The target is a bacterial SprT-like domain-containing protein.

Target sequence: MRTNQWLEEKFEIMLADNFADMDIKNPIFIKFGRKSKRRLGSIALREVRGEQDKMSIIVLNGYFRSEEVPEEVILVTIAHELVHYLHGFNSYHEQAHDFPHKGSVVNKELRRRGFSNQLQFQRQWLKINWKNIIVNNY

Starting nanobody, numbered sequentially rather than by an antibody scheme: QVQLQESGGGLVQAGGSLRLSCAASGSSFSDYNLGWYRQAPGKQREFVAISRRGVDQVAGSVKGRFTISRDNAKNTVYLQMNSLEPEDTAVYYCNVFSPDDNYWGQGTQVTVSA

This is the structural model for those sequences.
């Protein structure tokens, strides 16, 4: 089973390799969360007790702990949440769009950053295999 | 409970360097997300850097000039500040930061003269 440490290491590499131009305006944390049949990942902005400063928490689907899920599916999901961070959703960046997913704005940014093949792989792999992941890890 | 003590602040000329240190109490130091924030007079406190389990994040305004590091044997986190500019003048605070815990040091003054 994959660990939060594994996830954190992949996150650091992605920041350095694919998001080096992105200003980090507030801390970003990443972890695996609960198993979800539908949501691959999310980002939330949370207050720490007794402080006004907030952190952005990226949560990946708990099913992604299984090594049966290709690493590439997880990496694209991380990149997706980082684009939300960049666009000002649940981060200290100014909000760039009225809605986080309207007009394919996330996928356009991911393609610009070189994730076109990985997006296609993720879509195809999930279409074929996701039900089996859910059944086998129920 | 965590206690944090900063040191290494002072007066330095523009272009110079300083290294800030933050000693942390507690038996779980290697598990802490340790960071640095700064606050200039009349401004809001801003994020500078955070270090956790080999993942470092540095604010864009200081990227390339500041480096965060830690020494688990000494329970200490460091902020190496190079190519200092007058705009870096602030009180620098050490911080343990996570979804559940937030502890701050007393702060150490850094003053960069032109």
């Amino acid at each position: 089973m994959r660990t939060n440490q594994w996830l954190e290491e992949k996150f650091e590499i992605m920041l350095a390799d694919n998001f080096a131009d992105m200003d980090i305006k507030n801390p970003i944390f990443i972890k695996f969360g609960r198993k979800s049949k539908r949501r691959l990942g999310s980002i939330a902005l949370r207050e720490v007790r007794g402080e006004q400063d907030k952190m952005s928490i990226i949560v990946l689907n708990g099913y992604f702990r299984s090594e049966e899920v290709p690493e590439e599916v997880i990496l694209v999901t991380i990149a997706h949440e980082l684009v939300h961070y960049l666009h000002g959703f649940n981060s200290y960046h100014e909000q760039a769009h009225d809605f986080p997913h309207k007009g394919s704005v996330v996928n356009k940014e991911l393609r610009r950053r070189g994730f076109s093949n990985q997006l296609q792989f993720q879509r195809q792999w999930l279409k074929i295999n996701w039900k089996n992941i859910i059944v086998n890890n129920y | 409970q965590v206690q944090l003590q900063e040191s290494g602040g002072g007066l330095v000329q523009a272009g110079g360097s300083l290294r800030l240190s933050c000693a942390a109490s507690g038996s779980s130091f290697s598990d802490y997300n340790l960071g640095w924030y700064r606050q200039a007079p009349g401004k809001q406190r801003e994020f500078v850097a955070i270090s956790r389990r080999g993942v470092d994040q540095v604010a864009g305004s200081v990227k390339g000039r500041f480096t965060i590091s830690r020494d688990n044997a000494k329970n200490t986190v460091y902020l190496q500040m190079n190519s200092l500019e007058p705009e870096d003048t602030a009180v620098y605070y050490c911080n343990v930061f996570s979804p559940d815990d937030n502890y701050w040091g007393q702060g150490t003054q850094v003053t960069v003269s032109a």

All structures and effects on binding described here are computed, not measured.

## Candidate 1: Pro99 to Tyr

Pro99, in the binder's CDR3 loop, rests against target Met55. Changing it to Tyr gives a poorer predicted binder. The model cannot place this candidate reliably, so crowding by the larger ring is only a guess.

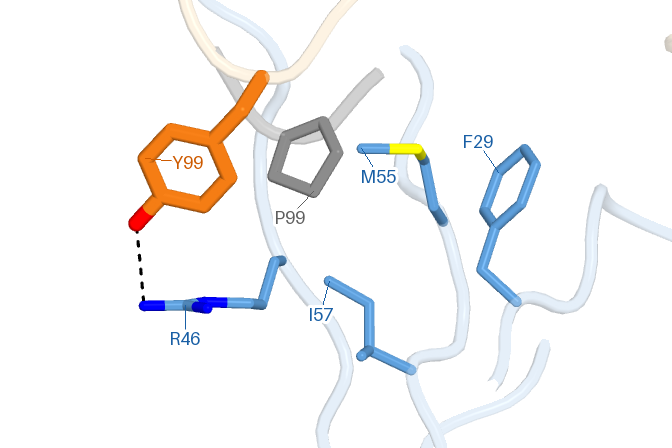
Pro99 (gray) to Tyr (orange), with target Phe29, Arg46, Met55 and Ile57 in blue. The close-ups each come from a single predicted structure, whose polar contacts are dashed; the text goes by what most predictions agree on, which may be fewer bonds.

## Candidate 2: Gln57 to Leu, Phe97 to Ile

Binder Gln57, in CDR2, touches target Ile24 and Ile28 and hydrogen-bonds to the latter's backbone. Phe97, in CDR3, meets target Pro27, Val48 and Met55. Changing them to Leu and Ile, respectively, is predicted to destabilize the complex. No dependable pose emerges, and the pair's effects cannot be separated.

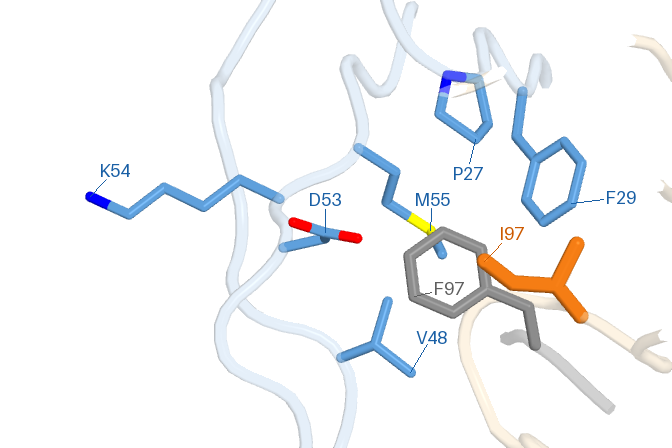
Phe97 to Ile, with target Pro27, Phe29, Val48 and Met55.

## Candidate 3: Gln57 to Ile

Ile alone replaces Gln57, which lies against target Ile24 and Ile28. The candidate ranks lower. Its placement is uncertain, but a hydrocarbon side chain cannot hydrogen-bond to the target backbone as an amide can, which may explain the loss.

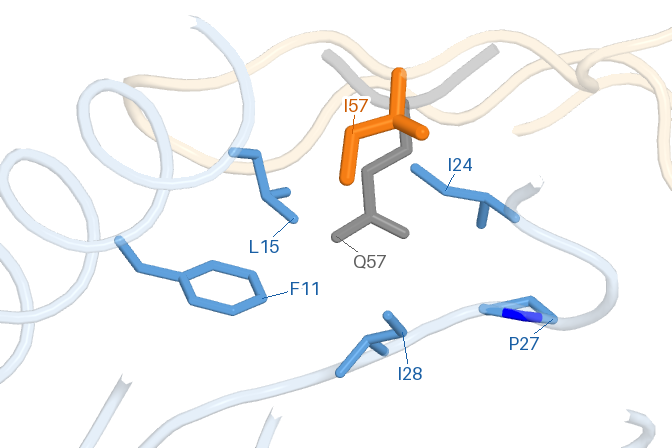
Gln57 to Ile, overlaid on the earlier pose near target Ile24, Pro27 and Ile28.

## Candidate 4: Val58 to Ala

Val58, in CDR2, only grazes target Ile24. With Ala there, the nanobody is less likely to bind, by the model. There is no trustworthy pose, and so slight an original contact does not explain the result.

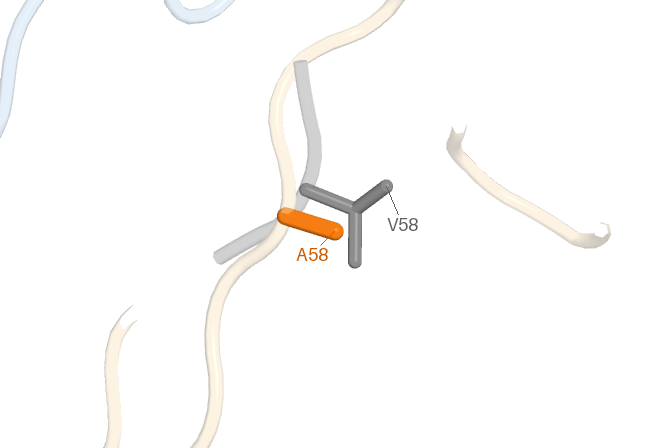
Val58 to Ala, with no target residue near enough to draw.

## Candidate 5: Gln57 to Leu

Gln57, the hydrogen-bond partner of target Ile28, now becomes Leu on its own. A weaker binder is expected. The geometry is again unresolved, but losses with both Leu and Ile suggest that the polar amide matters.

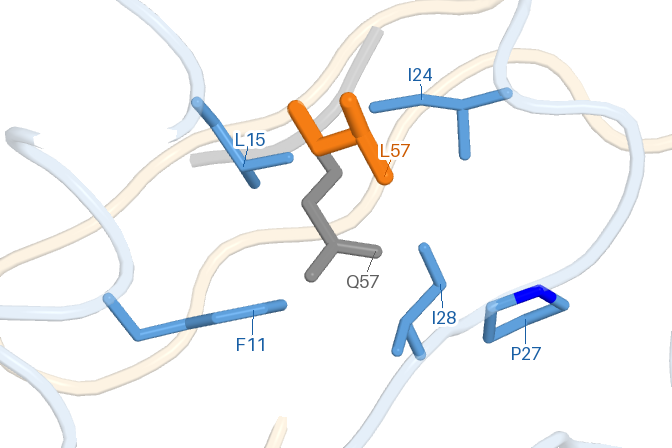
Gln57 to Leu, overlaid on the earlier pose near target Ile24, Pro27 and Ile28.

## Candidate 6: Ile50 to Arg, Phe97 to His

Ile50, a CDR2 residue against target Phe29, becomes Arg, while Phe97, against target Pro27, Val48 and Met55, becomes His. This candidate ranks lower and has no reliable placement. Both changes bring polar groups to hydrophobic partners, so either could be responsible.

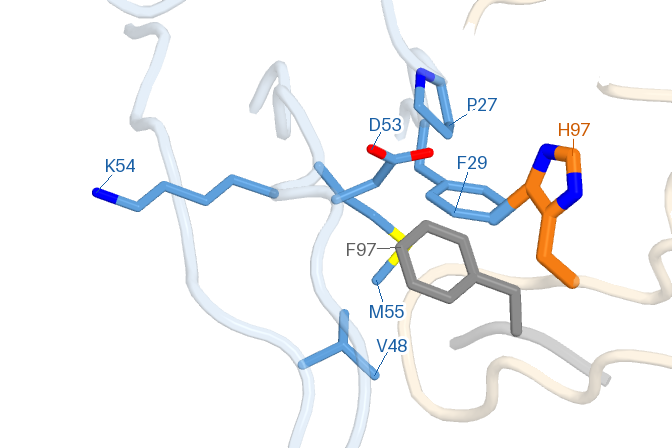
Phe97 to His, with target Pro27, Phe29, Val48 and Met55.

## Candidate 7: Ser98 to Thr

Ser98, in CDR3, lightly brushes target Val48 and Met55. Changing it to Thr is predicted to destabilize the complex. The new contacts are too uncertain to offer a reason. The starting nanobody remains the working design.

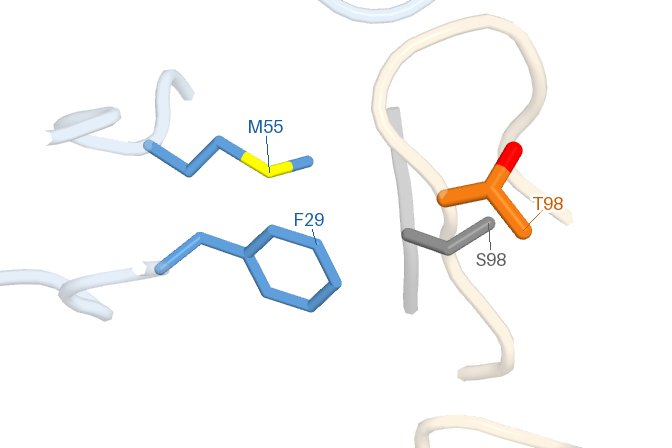
Ser98 to Thr, with target Phe29 and Met55.

## Candidate 8: Gly54 to Arg

Gly54, in CDR2, scarcely reaches target Glu12. With Arg here, the candidate is a far better predicted binder and becomes the working design.

Arg54 lies along target Glu9, Glu12 and Ile13, forming a salt bridge to Glu9, while the backbones of binder residues 53 and 54 hydrogen-bond to Glu12. Binder Arg52 also meets Glu12, giving up its contact with target Phe29 and its salt bridge to Glu8. A long, positive side chain probably suits this acidic helix.

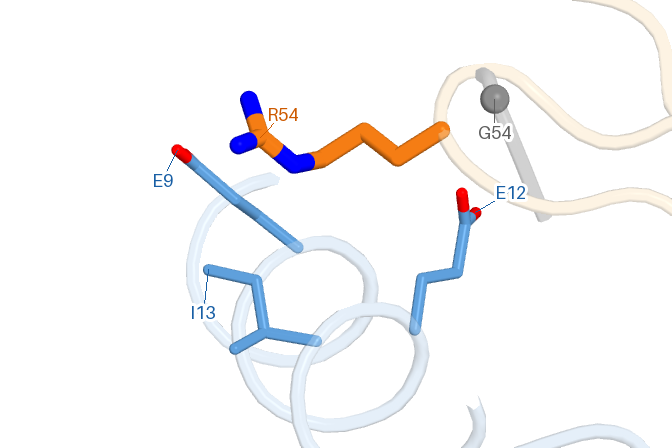
Gly54 to Arg, overlaid beside target Glu9, Glu12 and Ile13.

## Candidate 9: Arg52 to Gln

Arg52, in CDR2, now touches target Glu12 and hydrogen-bonds to the backbone of target Ile28. With Gln, the candidate ranks about the same, and the change is not kept. Gln52 meets target Phe29 and other binder residues gain packing, perhaps offsetting the lost backbone hydrogen bonds to Glu12.

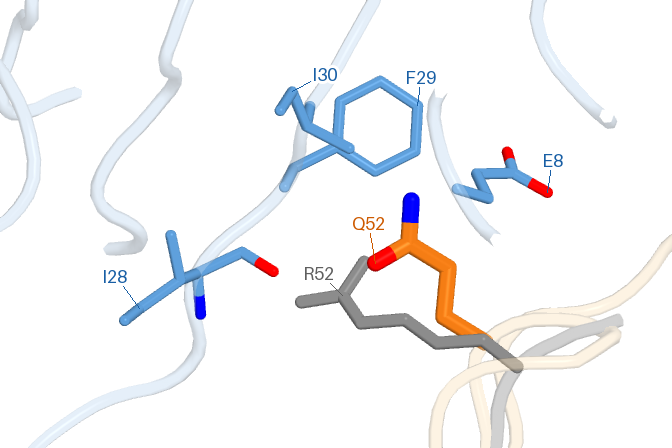
Arg52 to Gln, overlaid beside target Glu8, Ile28 and Phe29.

## Candidate 10: Phe97 to Ile

In the working design, Phe97 contacts target Pro27, Phe29 and Met55. Changing it to Ile is predicted to stabilize the complex greatly, and Ile is carried forward.

Ile97 keeps the Phe29 and Met55 contacts without adding partners, so contacts alone do not explain the gain; a compact, branched side chain may simply fit better. Candidate 2 also contained this change, alongside Leu57 and without Arg54, which shows why a change is worth testing separately.

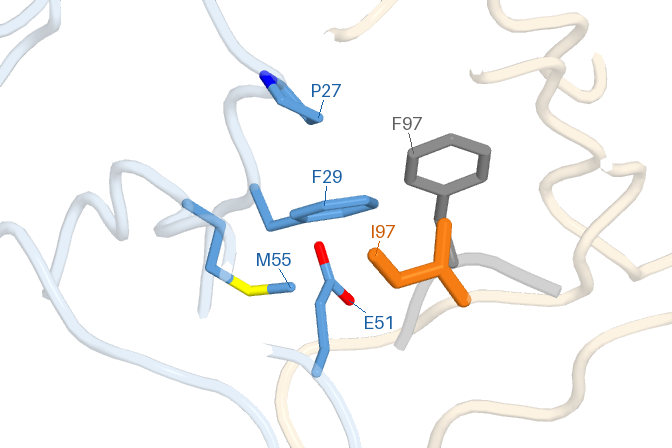
Phe97 to Ile, with target Pro27, Phe29, Glu51 and Met55.

## Candidate 11: Ser98 to Tyr

Tyr replaces Ser98, which skims target Phe29, Val48 and Met55. The candidate is expected to be a weaker binder and is set aside. Tyr98 engages those residues no more closely, and binder Arg53 even gains a salt bridge to target Glu9, leaving the loss unexplained. Given the Thr result, the loop may prefer a small residue here.

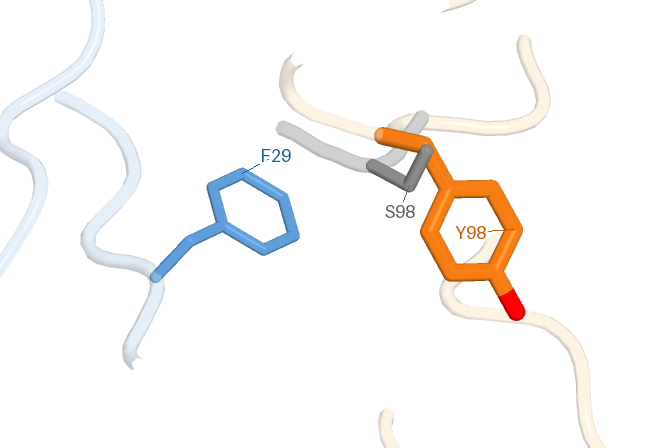
Ser98 to Tyr, with target Phe29.

## Candidate 12: Ile50 to Gln

Ile50, resting on target Phe29, changes to Gln. By the model, this candidate is far less likely to bind, so Ile stays. The pose shifts and Gln50 merely grazes target Ile24. Binder Asn33, Phe47 and Gly60 lose their contacts with target Phe29, Pro27 and Asp23, respectively. Hydrophobic packing at position 50 appears to hold the surrounding interface in place.

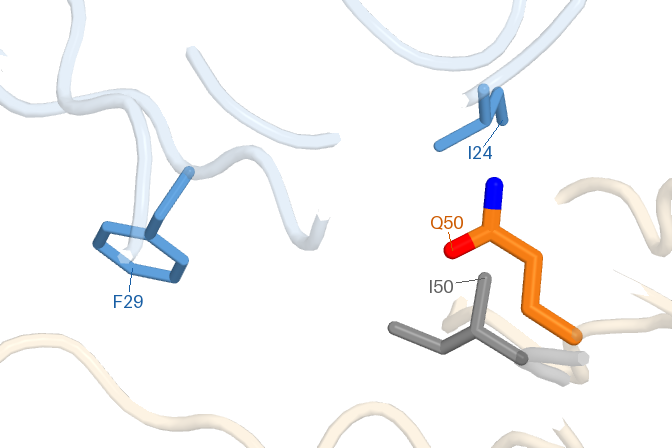
Ile50 to Gln, with target Ile24 and Phe29.

## Candidate 13: Arg53 to Pro, Pro99 to Ile

Arg53, in CDR2, hydrogen-bonds through its backbone to target Glu12, and Pro99 now touches target Phe29. With Pro at 53 and Ile at 99, the candidate ranks higher and becomes the working design.

Pro53, lacking a backbone NH, keeps only a faint contact with Glu12, but binder Arg54 gains a salt bridge to that residue. Ile99 spans target Phe29, Lys31 and Ile57, and its backbone hydrogen-bonds to target Arg46. Broader packing or a stiffer CDR2 could help; neither change can be credited alone.

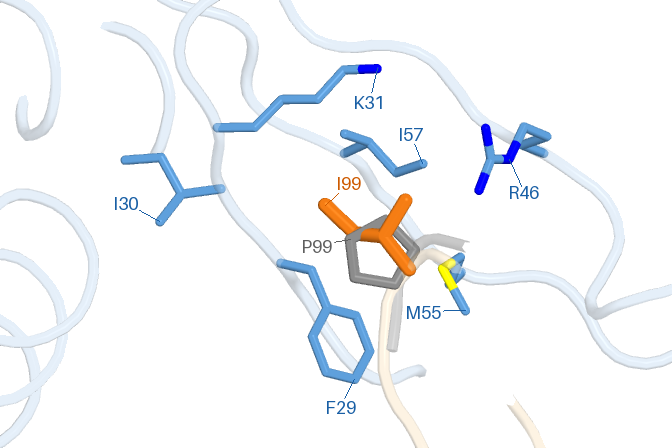
Pro99 to Ile, with target Phe29, Lys31, Arg46 and Ile57.

## Candidate 14: Ile99 to Leu, Asp100 to Glu

Ile99, against target Phe29, Lys31 and Ile57, becomes Leu, and Asp100, whose backbone hydrogen-bonds to target Arg49, becomes Glu. Predicted binding is essentially unchanged, and neither change is kept. Leu99 retains the same packing partners, which may be enough, although both positions lose their backbone hydrogen bonds.

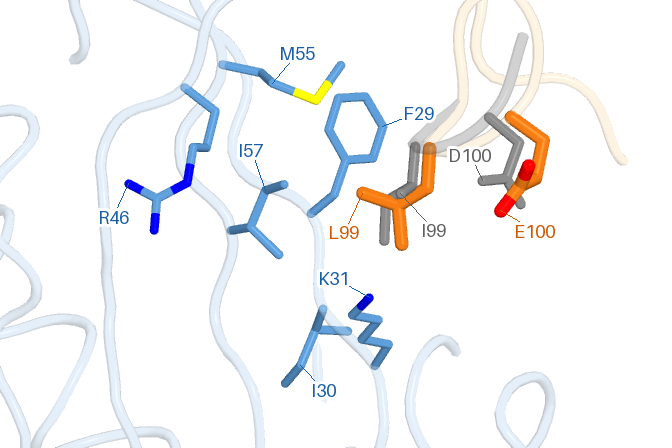
Ile99 to Leu and Asp100 to Glu, with target Phe29, Lys31, Arg46 and Ile57.

## Candidate 15: Arg54 to Pro

Arg54 lies against target Glu9 and Glu12, holding the latter by a salt bridge and a backbone hydrogen bond. Changing it to Pro yields a far poorer predicted binder, which is dropped. Pro54 touches only Glu9, and binder Arg52 and Val55 lose contact with target Leu15. Proline has neither the charge nor the backbone NH, and new hydrogen bonds from binder Gln57 apparently cannot compensate.

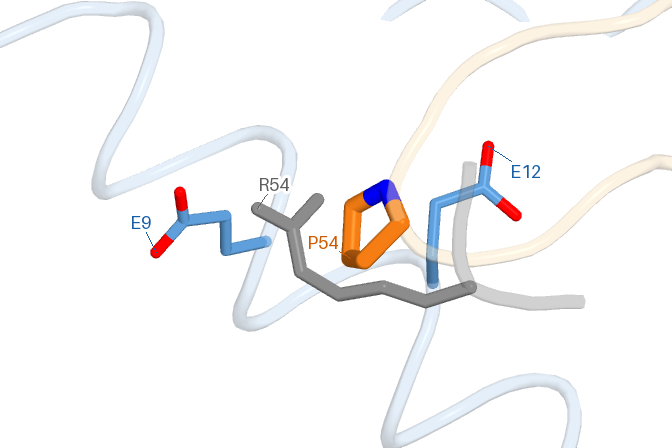
Arg54 to Pro, with target Glu9 and Glu12.

## What the predictions favor

Candidate 13 is the best design overall and ranks far higher than the start. It carries Arg53 to Pro, Gly54 to Arg, Phe97 to Ile and Pro99 to Ile.

Final sequence: QVQLQESGGGLVQAGGSLRLSCAASGSSFSDYNLGWYRQAPGKQREFVAISRPRVDQVAGSVKGRFTISRDNAKNTVYLQMNSLEPEDTAVYYCNVISIDDNYWGQGTQVTVSA

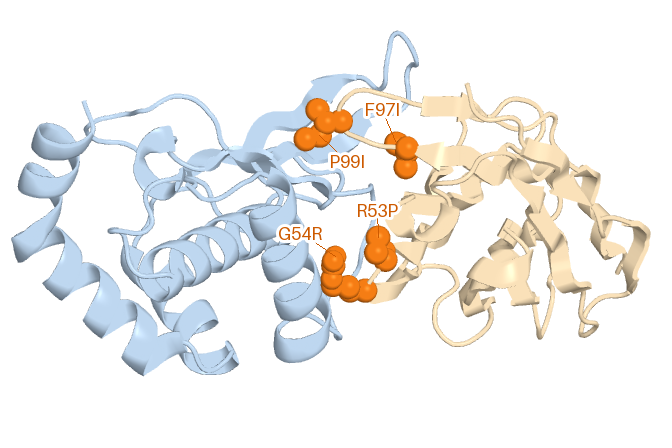
The final complex, with the target pale blue, the binder pale orange and the changed side chains as orange spheres.

The predictions favor aliphatic side chains around target Phe29: Ile at binder positions 50 and 97, and Ile or perhaps Leu at 99. Beside this patch, they favor Arg54 facing target Glu9 and Glu12, with polar Gln retained at 57. Further modelled contacts, never tested by a change, include binder Phe47 against target Ile24 through Pro27, and salt bridges from binder Arg45 to target Glu51 and Asp53 and from binder Asp101 to target Arg49.

In the binder, the model disfavors a polar residue at 50, Gly or Pro at 54, Leu or Ile at 57, Ala at 58, Thr or Tyr at 98, and Tyr at 99, though several of these were tried only in the starting design.